Interviewer: A phenylalanine on one strand of our target, a VapC family toxin from a Woesearchaeota archaeon, meets three residues of an antibody Fv.

The target is: MVMIYIVDTHAWIEYFQAGKKAPLLKKLFDSQADKFVTMECSLAELRGYALRNNADFNSLYNIVISNSLIFPVLRDQWINAAKIKHDIRKIKPKFGLMDAILVAKQRELKCKIISGDYDFKNLKDILYLGD

The starting Fv, numbered sequentially along each chain, is: VH: EVQLVESGGGLVQPGGSLRLSCAASGYTLSSNHMHWVRQAPGKGLEWVGYNLLYKGRTNYNEKFKGRFTISSDKSKNTAYLQMNSLRAEDTAVYYCSRRSDDVDLAYWGQGTLVTVSS VL: DIQMTQSPSSLSASVGDRVTITCRASQAVTVFLAWYQQKPGKAPKLLIYSSKYLATGVPSRFSGSGSGTDFTLTISSLQPEDFATYYCQESLGRTYTFGQGTKVEIK

Predicted structure:
Amino acid sequence: MVMIYIVDTHAWIEYFQAGKKAPLLKKLFDSQADKFVTMECSLAELRGYALRNNADFNSLYNIVISNSLIFPVLRDQWINAAKIKHDIRKIKPKFGLMDAILVAKQRELKCKIISGDYDFKNLKDILYLGD
Amino acid sequence: EVQLVESGGGLVQPGGSLRLSCAASGYTLSSNHMHWVRQAPGKGLEWVGYNLLYKGRTNYNEKFKGRFTISSDKSKNTAYLQMNSLRAEDTAVYYCSRRSDDVDLAYWGQGTLVTVSS
Amino acid sequence: DIQMTQSPSSLSASVGDRVTITCRASQAVTVFLAWYQQKPGKAPKLLIYSSKYLATGVPSRFSGSGSGTDFTLTISSLQPEDFATYYCQESLGRTYTFGQGTKVEIK
């Protein structure tokens, strides 16, 4: 069975920096057994990371597109994400709108999100990279 | 703009070999995957395989494993399809196709004809 | 391996007609399905990717829908330049499969 994963900004940064969980991510990407998705809103966050850290955004972008497909965020998905954010904030008070967009797409695709962000810990269908 | 040009097609006898080239120009962030797709005269499209230009990884349609080899020269954005032990059934137009950011078979060349006949 | 079956194999329609082509996968492919148009003597052209997204430069009369195993390409008002063969193609896993094609003839 092919698994589908939405890869969040934290997971990409972990991979780019060769962090503790980067070998797990490399194994997943290199196997090519599964499908990986990056939401277009995560690209803006990655650009922000690159600017703050003097990192080469083009290199990071090349890593993202060689390992995943970019999905656009449609108007109704933005609107639906506001509801999802509101509901999740009942248990994760700092849950962001960008994270809620990923959850909206996750529910549409019935897939998992790869993240090390604590705000995703213990949410449904997360491949959590933190400990 | 992305441009793909296939070359190397022609007439070859059964049992023979032929190497096709797909030269790419225009460099985009999504240019890592190069696919080969073929179409026999009057027939549908059939995916042959791909090569990941930067990492050298390949995947093949099982039908062609052992006879066809896909490779690339990363510095030239050029993919190659080596075809061995050719049969009459391999007669087709062979296309290369490149991935965009959003989809794998986004940009196509015009194709090169391979005819396998005695 | 995933098999992709298109219906119908061919159809004839008049300019202005609504045309619907279906594609069925033998296993669920979620939304990883694309549609291509091919005119005689030409390379295929991407129309729709990931089931429903219109490729750049493709007229808005084309639309796609579906998820899982059943997918539809719709041409809302057929034009003379839409005479072509249409292919669906799944891209879920490591290998890719095209449907057998649907030939659209203009009456």

Designer: That is target F71. Every structure and outcome here is computed, not measured.

Interviewer: What does light Y53L do?

Designer: It outperforms the start in silico by a wide margin and becomes the baseline. This CDR-L2 leucine keeps tyrosine's packing against target P72 and L74 but gives up a hydrogen bond to target K105. Heavy D104 gains a salt bridge to target K35, so the smaller side chain may let the Fv settle differently.

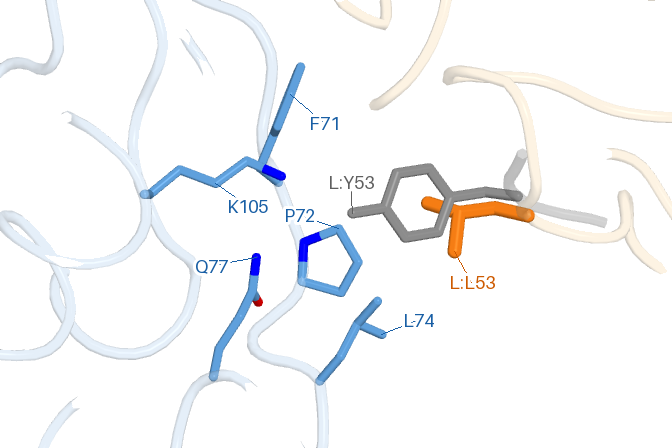
Light Y53L beside target P72, L74 and K105, with the old side chain gray, the new orange and the target blue. Each close-up shows one of several predicted models, with close polar atoms joined by dashes; only those that persist from model to model count as bonds in the text.

Interviewer: And heavy R57Q with light L92F and R94F?

Designer: That variant underperforms badly in silico. In CDR-H2, glutamine trades arginine's salt bridge with target D30 for a backbone hydrogen bond. In CDR-L3, light F94 loses the hydrogen bond to target A33, while light F92 keeps leucine's partners. No single mutation can be blamed yet.

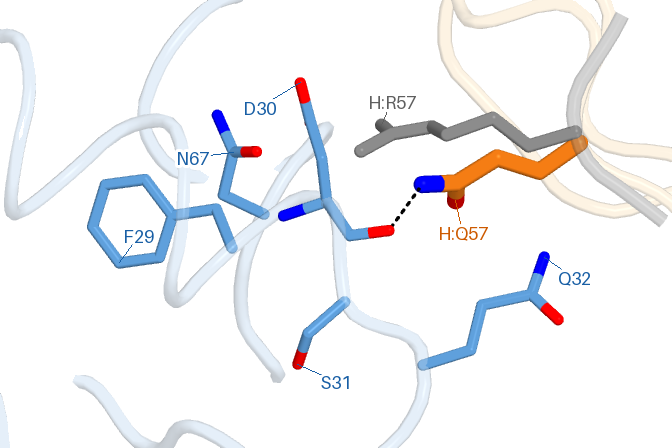
Heavy R57Q near target F29, D30 and Q32.

Interviewer: Light R94F alone?

Designer: It too falls far short in silico. The ring lies against target Q32 and A33 but leaves target V2, and cannot replace arginine's bond to the A33 backbone. Light Y96 also loses its hydrogen bond to target K35. Those polar losses may contribute.

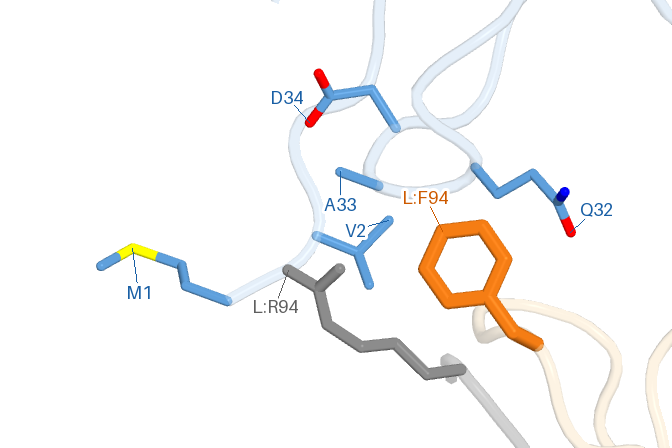
Light R94F near target V2, Q32 and A33.

Interviewer: And light L92F alone?

Designer: In silico, it underperforms. Either side chain touches target V2 and I4, but the salt bridges to target D30 and K35 disappear. Perhaps the bulkier ring shifts neighboring loops.

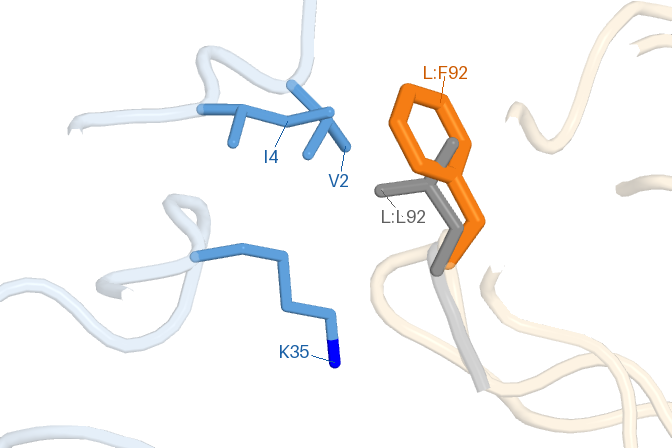
Light L92F beside target V2, I4 and K35.

Interviewer: What about heavy D101I with light L92Q and Y96D?

Designer: They underperform heavily in silico, with no reliable bound arrangement. In the baseline, heavy D101 in CDR-H3 hydrogen-bonds to target Y61, light L92 covers a hydrophobic patch, and light Y96 bonds to target K35. All three change chemical character, so the cause is unresolved.

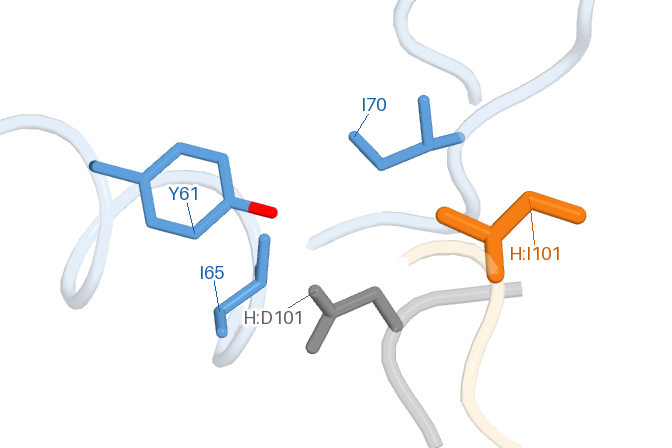
Heavy D101I with target Y61, I65 and I70.

Interviewer: Heavy Y54L?

Designer: It ties the baseline in silico and is not kept. Neither CDR-H2 side chain touches the target consistently. Light R94 loses its contacts with target V2 and A33 at no evident cost, so those alone probably don't explain the R94F result.

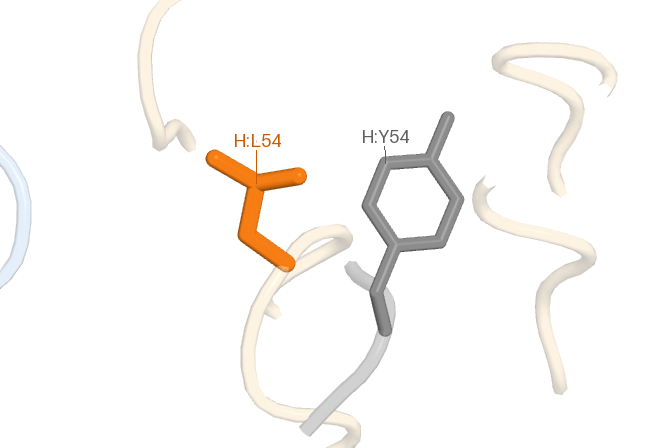
Heavy Y54L, with no target residue close enough to draw.

Interviewer: Suppose heavy R57Q and D102T join light R94F.

Designer: The trio outperforms in silico and is the new baseline. Heavy T102 rests against target I70, which aspartate only grazed; an uncharged side chain plausibly suits that hydrophobic neighbor. Heavy Q57 bonds to the target D30 backbone, and light F94 lies along target Q32 to D34. R94F hurt alone, so context matters, although D102T is never tested separately.

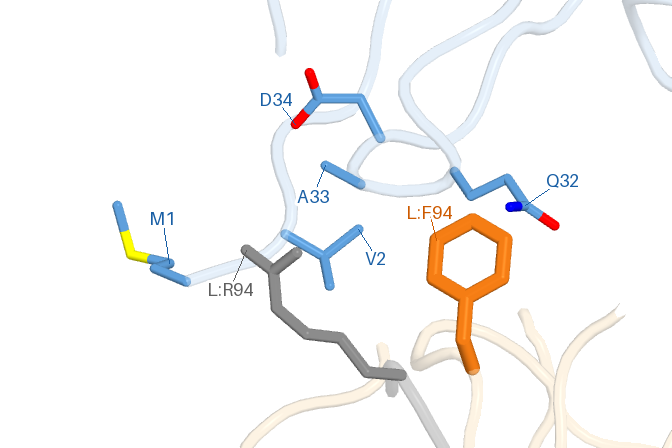
Light R94F beside target Q32, A33 and D34.

Interviewer: How do heavy S31A and Y54L fare with light T30S and T95P?

Designer: Together they outperform in silico, and all four carry forward. In CDR-H1, serine merely brushed target S66, whereas alanine nestles against target N62 and I65 on a helix. Heavy L54 and light S30 loosen their contacts with target S66 and I4 respectively, and light P95 makes no lasting contact. The alanine's fit may help, but the credit belongs to the group.

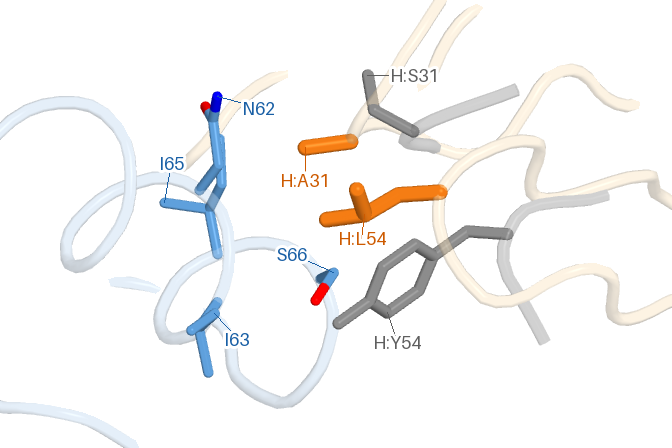
Heavy S31A and Y54L near target N62, I65 and S66.

Interviewer: Heavy T102V with light S50T, L53F and L92D?

Designer: This set underperforms in silico. Heavy V102 stays on target I70, light T50 gains target F71, and light F53 adds target L74. However, light D92 loses target I4 and brings charge to a hydrophobic patch, one possible cause. Heavy A31 also leaves the helix.

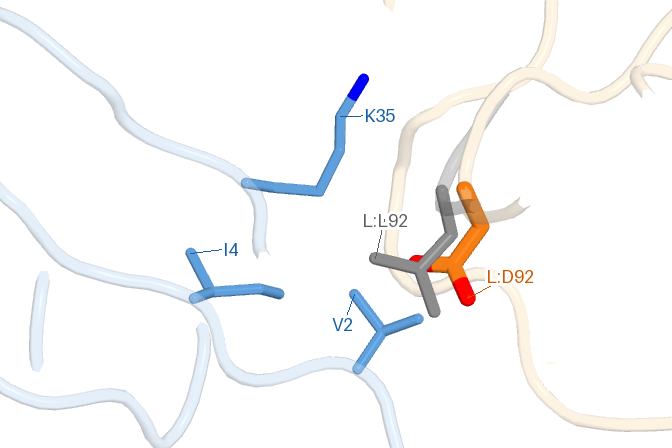
Light L92D near target V2 and I4.

Interviewer: What happens with heavy A31V?

Designer: Nothing shifts appreciably in silico, so alanine stays. Valine touches the same target N62 and I65, suggesting room for a little more bulk but no reward.

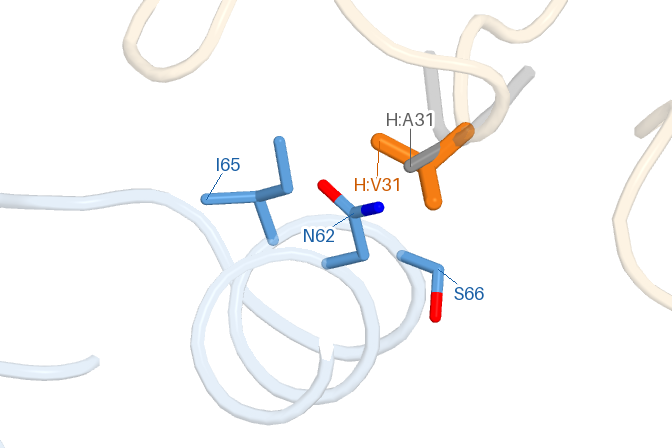
Heavy A31V against target N62 and I65.

Interviewer: Heavy L52H and L54D with light S50Q?

Designer: They match the baseline in silico and are set aside. Heavy H52 hydrogen-bonds to target S66, where leucine only packed, and heavy D54 stays peripheral. Light Q50 reaches target F71 and bonds to the target I70 backbone. The new bonds may only repay the cost of shedding water.

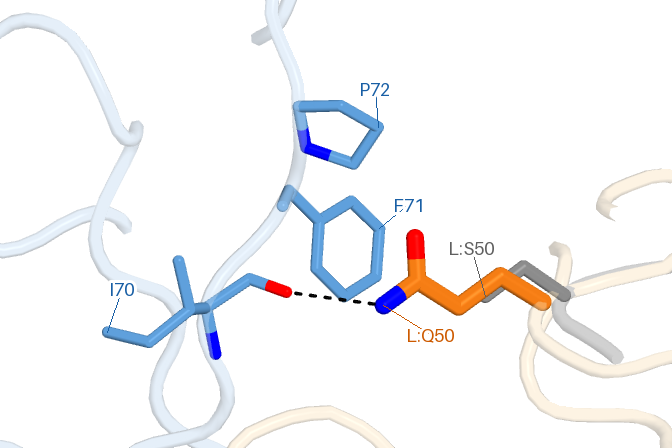
Light S50Q beside target I70 and F71.

Interviewer: And heavy L52F, L54S, K55W and D104L?

Designer: The baseline outperforms them in silico. Heavy F52 stays on target S66 and heavy S54 falls out of contact. Tryptophan forfeits lysine's salt bridge to target D30 and hydrogen bond to target N67, while heavy L104 cannot pair with target K35. Losing two charge pairs is a plausible explanation.

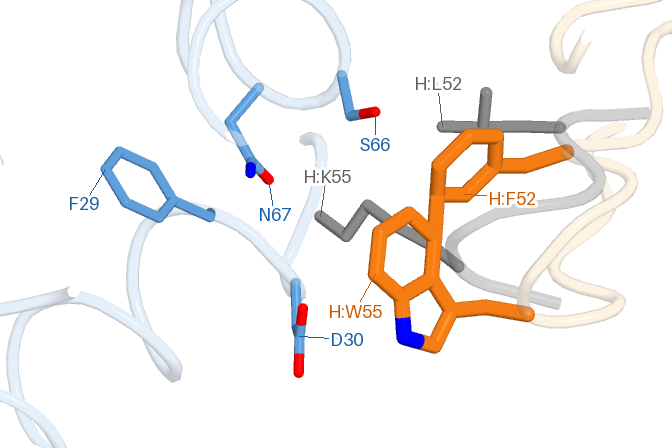
Heavy K55W and L52F near target D30, S66 and N67.

Interviewer: Heavy A31S and T102I with light L53V?

Designer: That combination underperforms in silico. Serine gives up target N62 and I65, isoleucine only skims target I70, and the shorter valine no longer reaches target P72. Packing weakens in three places, and any could matter.

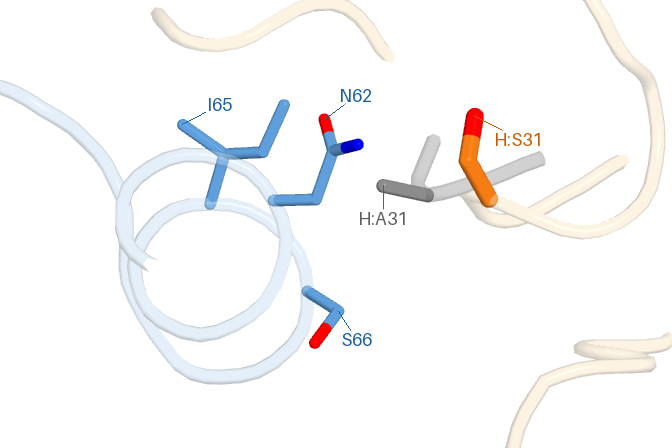
Heavy A31S near target N62, I65 and S66.

Interviewer: Heavy H33K and R99S with light L92F?

Designer: The result is level in silico, and the baseline stands. Heavy K33 loses a marginal touch on target S66, and heavy S99 drops arginine's hydrogen bonds to the target I65 and S68 backbones. Light F92 adds packing against target K35, whose salt bridge disappears. The contacts don't explain why these losses are tolerated.

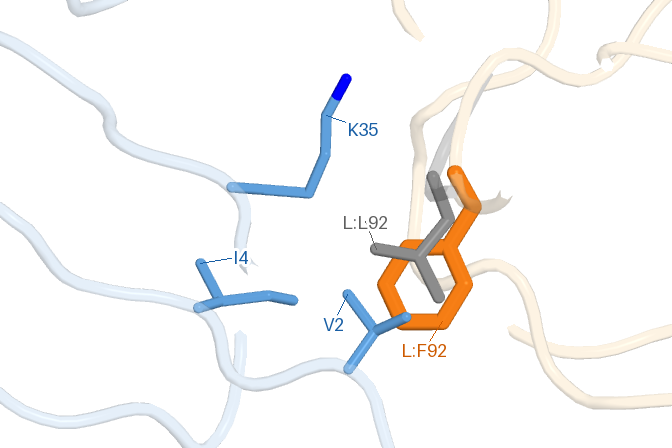
Light L92F against target V2, I4 and K35.

Interviewer: What about heavy N32Y?

Designer: It neither outperforms nor underperforms in silico, and is not adopted. Tyrosine leans on target I65, which asparagine scarcely reached, but heavy A31 loses that same partner. It looks like an even exchange.

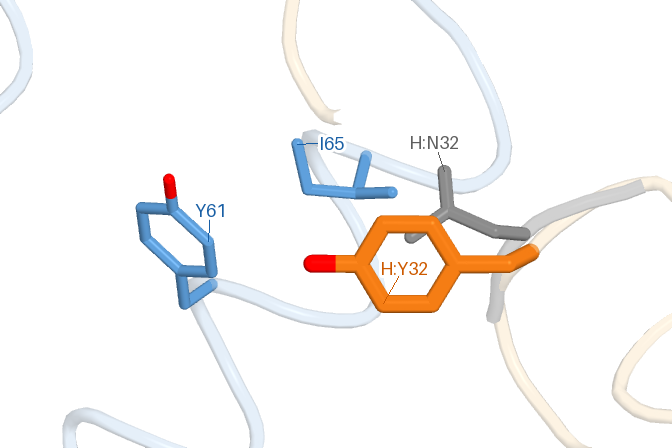
Heavy N32Y near target Y61 and I65.

Interviewer: Which design comes out best?

Designer: The one carrying heavy S31A, Y54L, R57Q and D102T with light T30S, Y53L, R94F and T95P. It far outperforms the start in silico, with a confidently predicted interface.

Its sequence is: VH: EVQLVESGGGLVQPGGSLRLSCAASGYTLSANHMHWVRQAPGKGLEWVGYNLLLKGQTNYNEKFKGRFTISSDKSKNTAYLQMNSLRAEDTAVYYCSRRSDTVDLAYWGQGTLVTVSS VL: DIQMTQSPSSLSASVGDRVTITCRASQAVSVFLAWYQQKPGKAPKLLIYSSKLLATGVPSRFSGSGSGTDFTLTISSLQPEDFATYYCQESLGFPYTFGQGTKVEIK

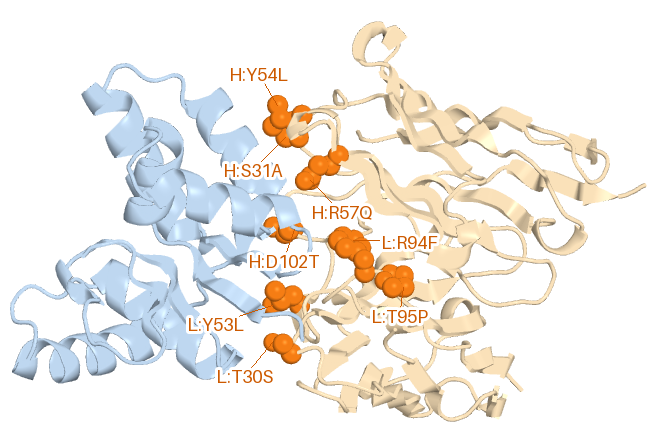
The final complex, target pale blue and binder pale orange, with side chains that differ from the start as orange spheres.

Interviewer: So what does this target want?

Designer: The predictions favor hydrophobic cover from the light chain: light V31 and F32 on target F71, leucine at light 92 on target V2 and I4, and leucine at light 53 on target P72, the only improvement isolated to one mutation.

From the heavy chain, they favor a small nonpolar residue at 31 against target N62 and I65, and threonine at 102 beside target I70. They also favor keeping heavy K55 paired with target D30, heavy D104 with target K35, and heavy D101 bonded to target Y61, though that evidence comes from grouped mutations.

They discourage polar or charged residues at light 92 and replacing those heavy-chain charges with hydrophobic groups. Phenylalanine at light 92 or 94 depends on the accompanying mutations, and extra contacts alone do not ensure better predicted binding.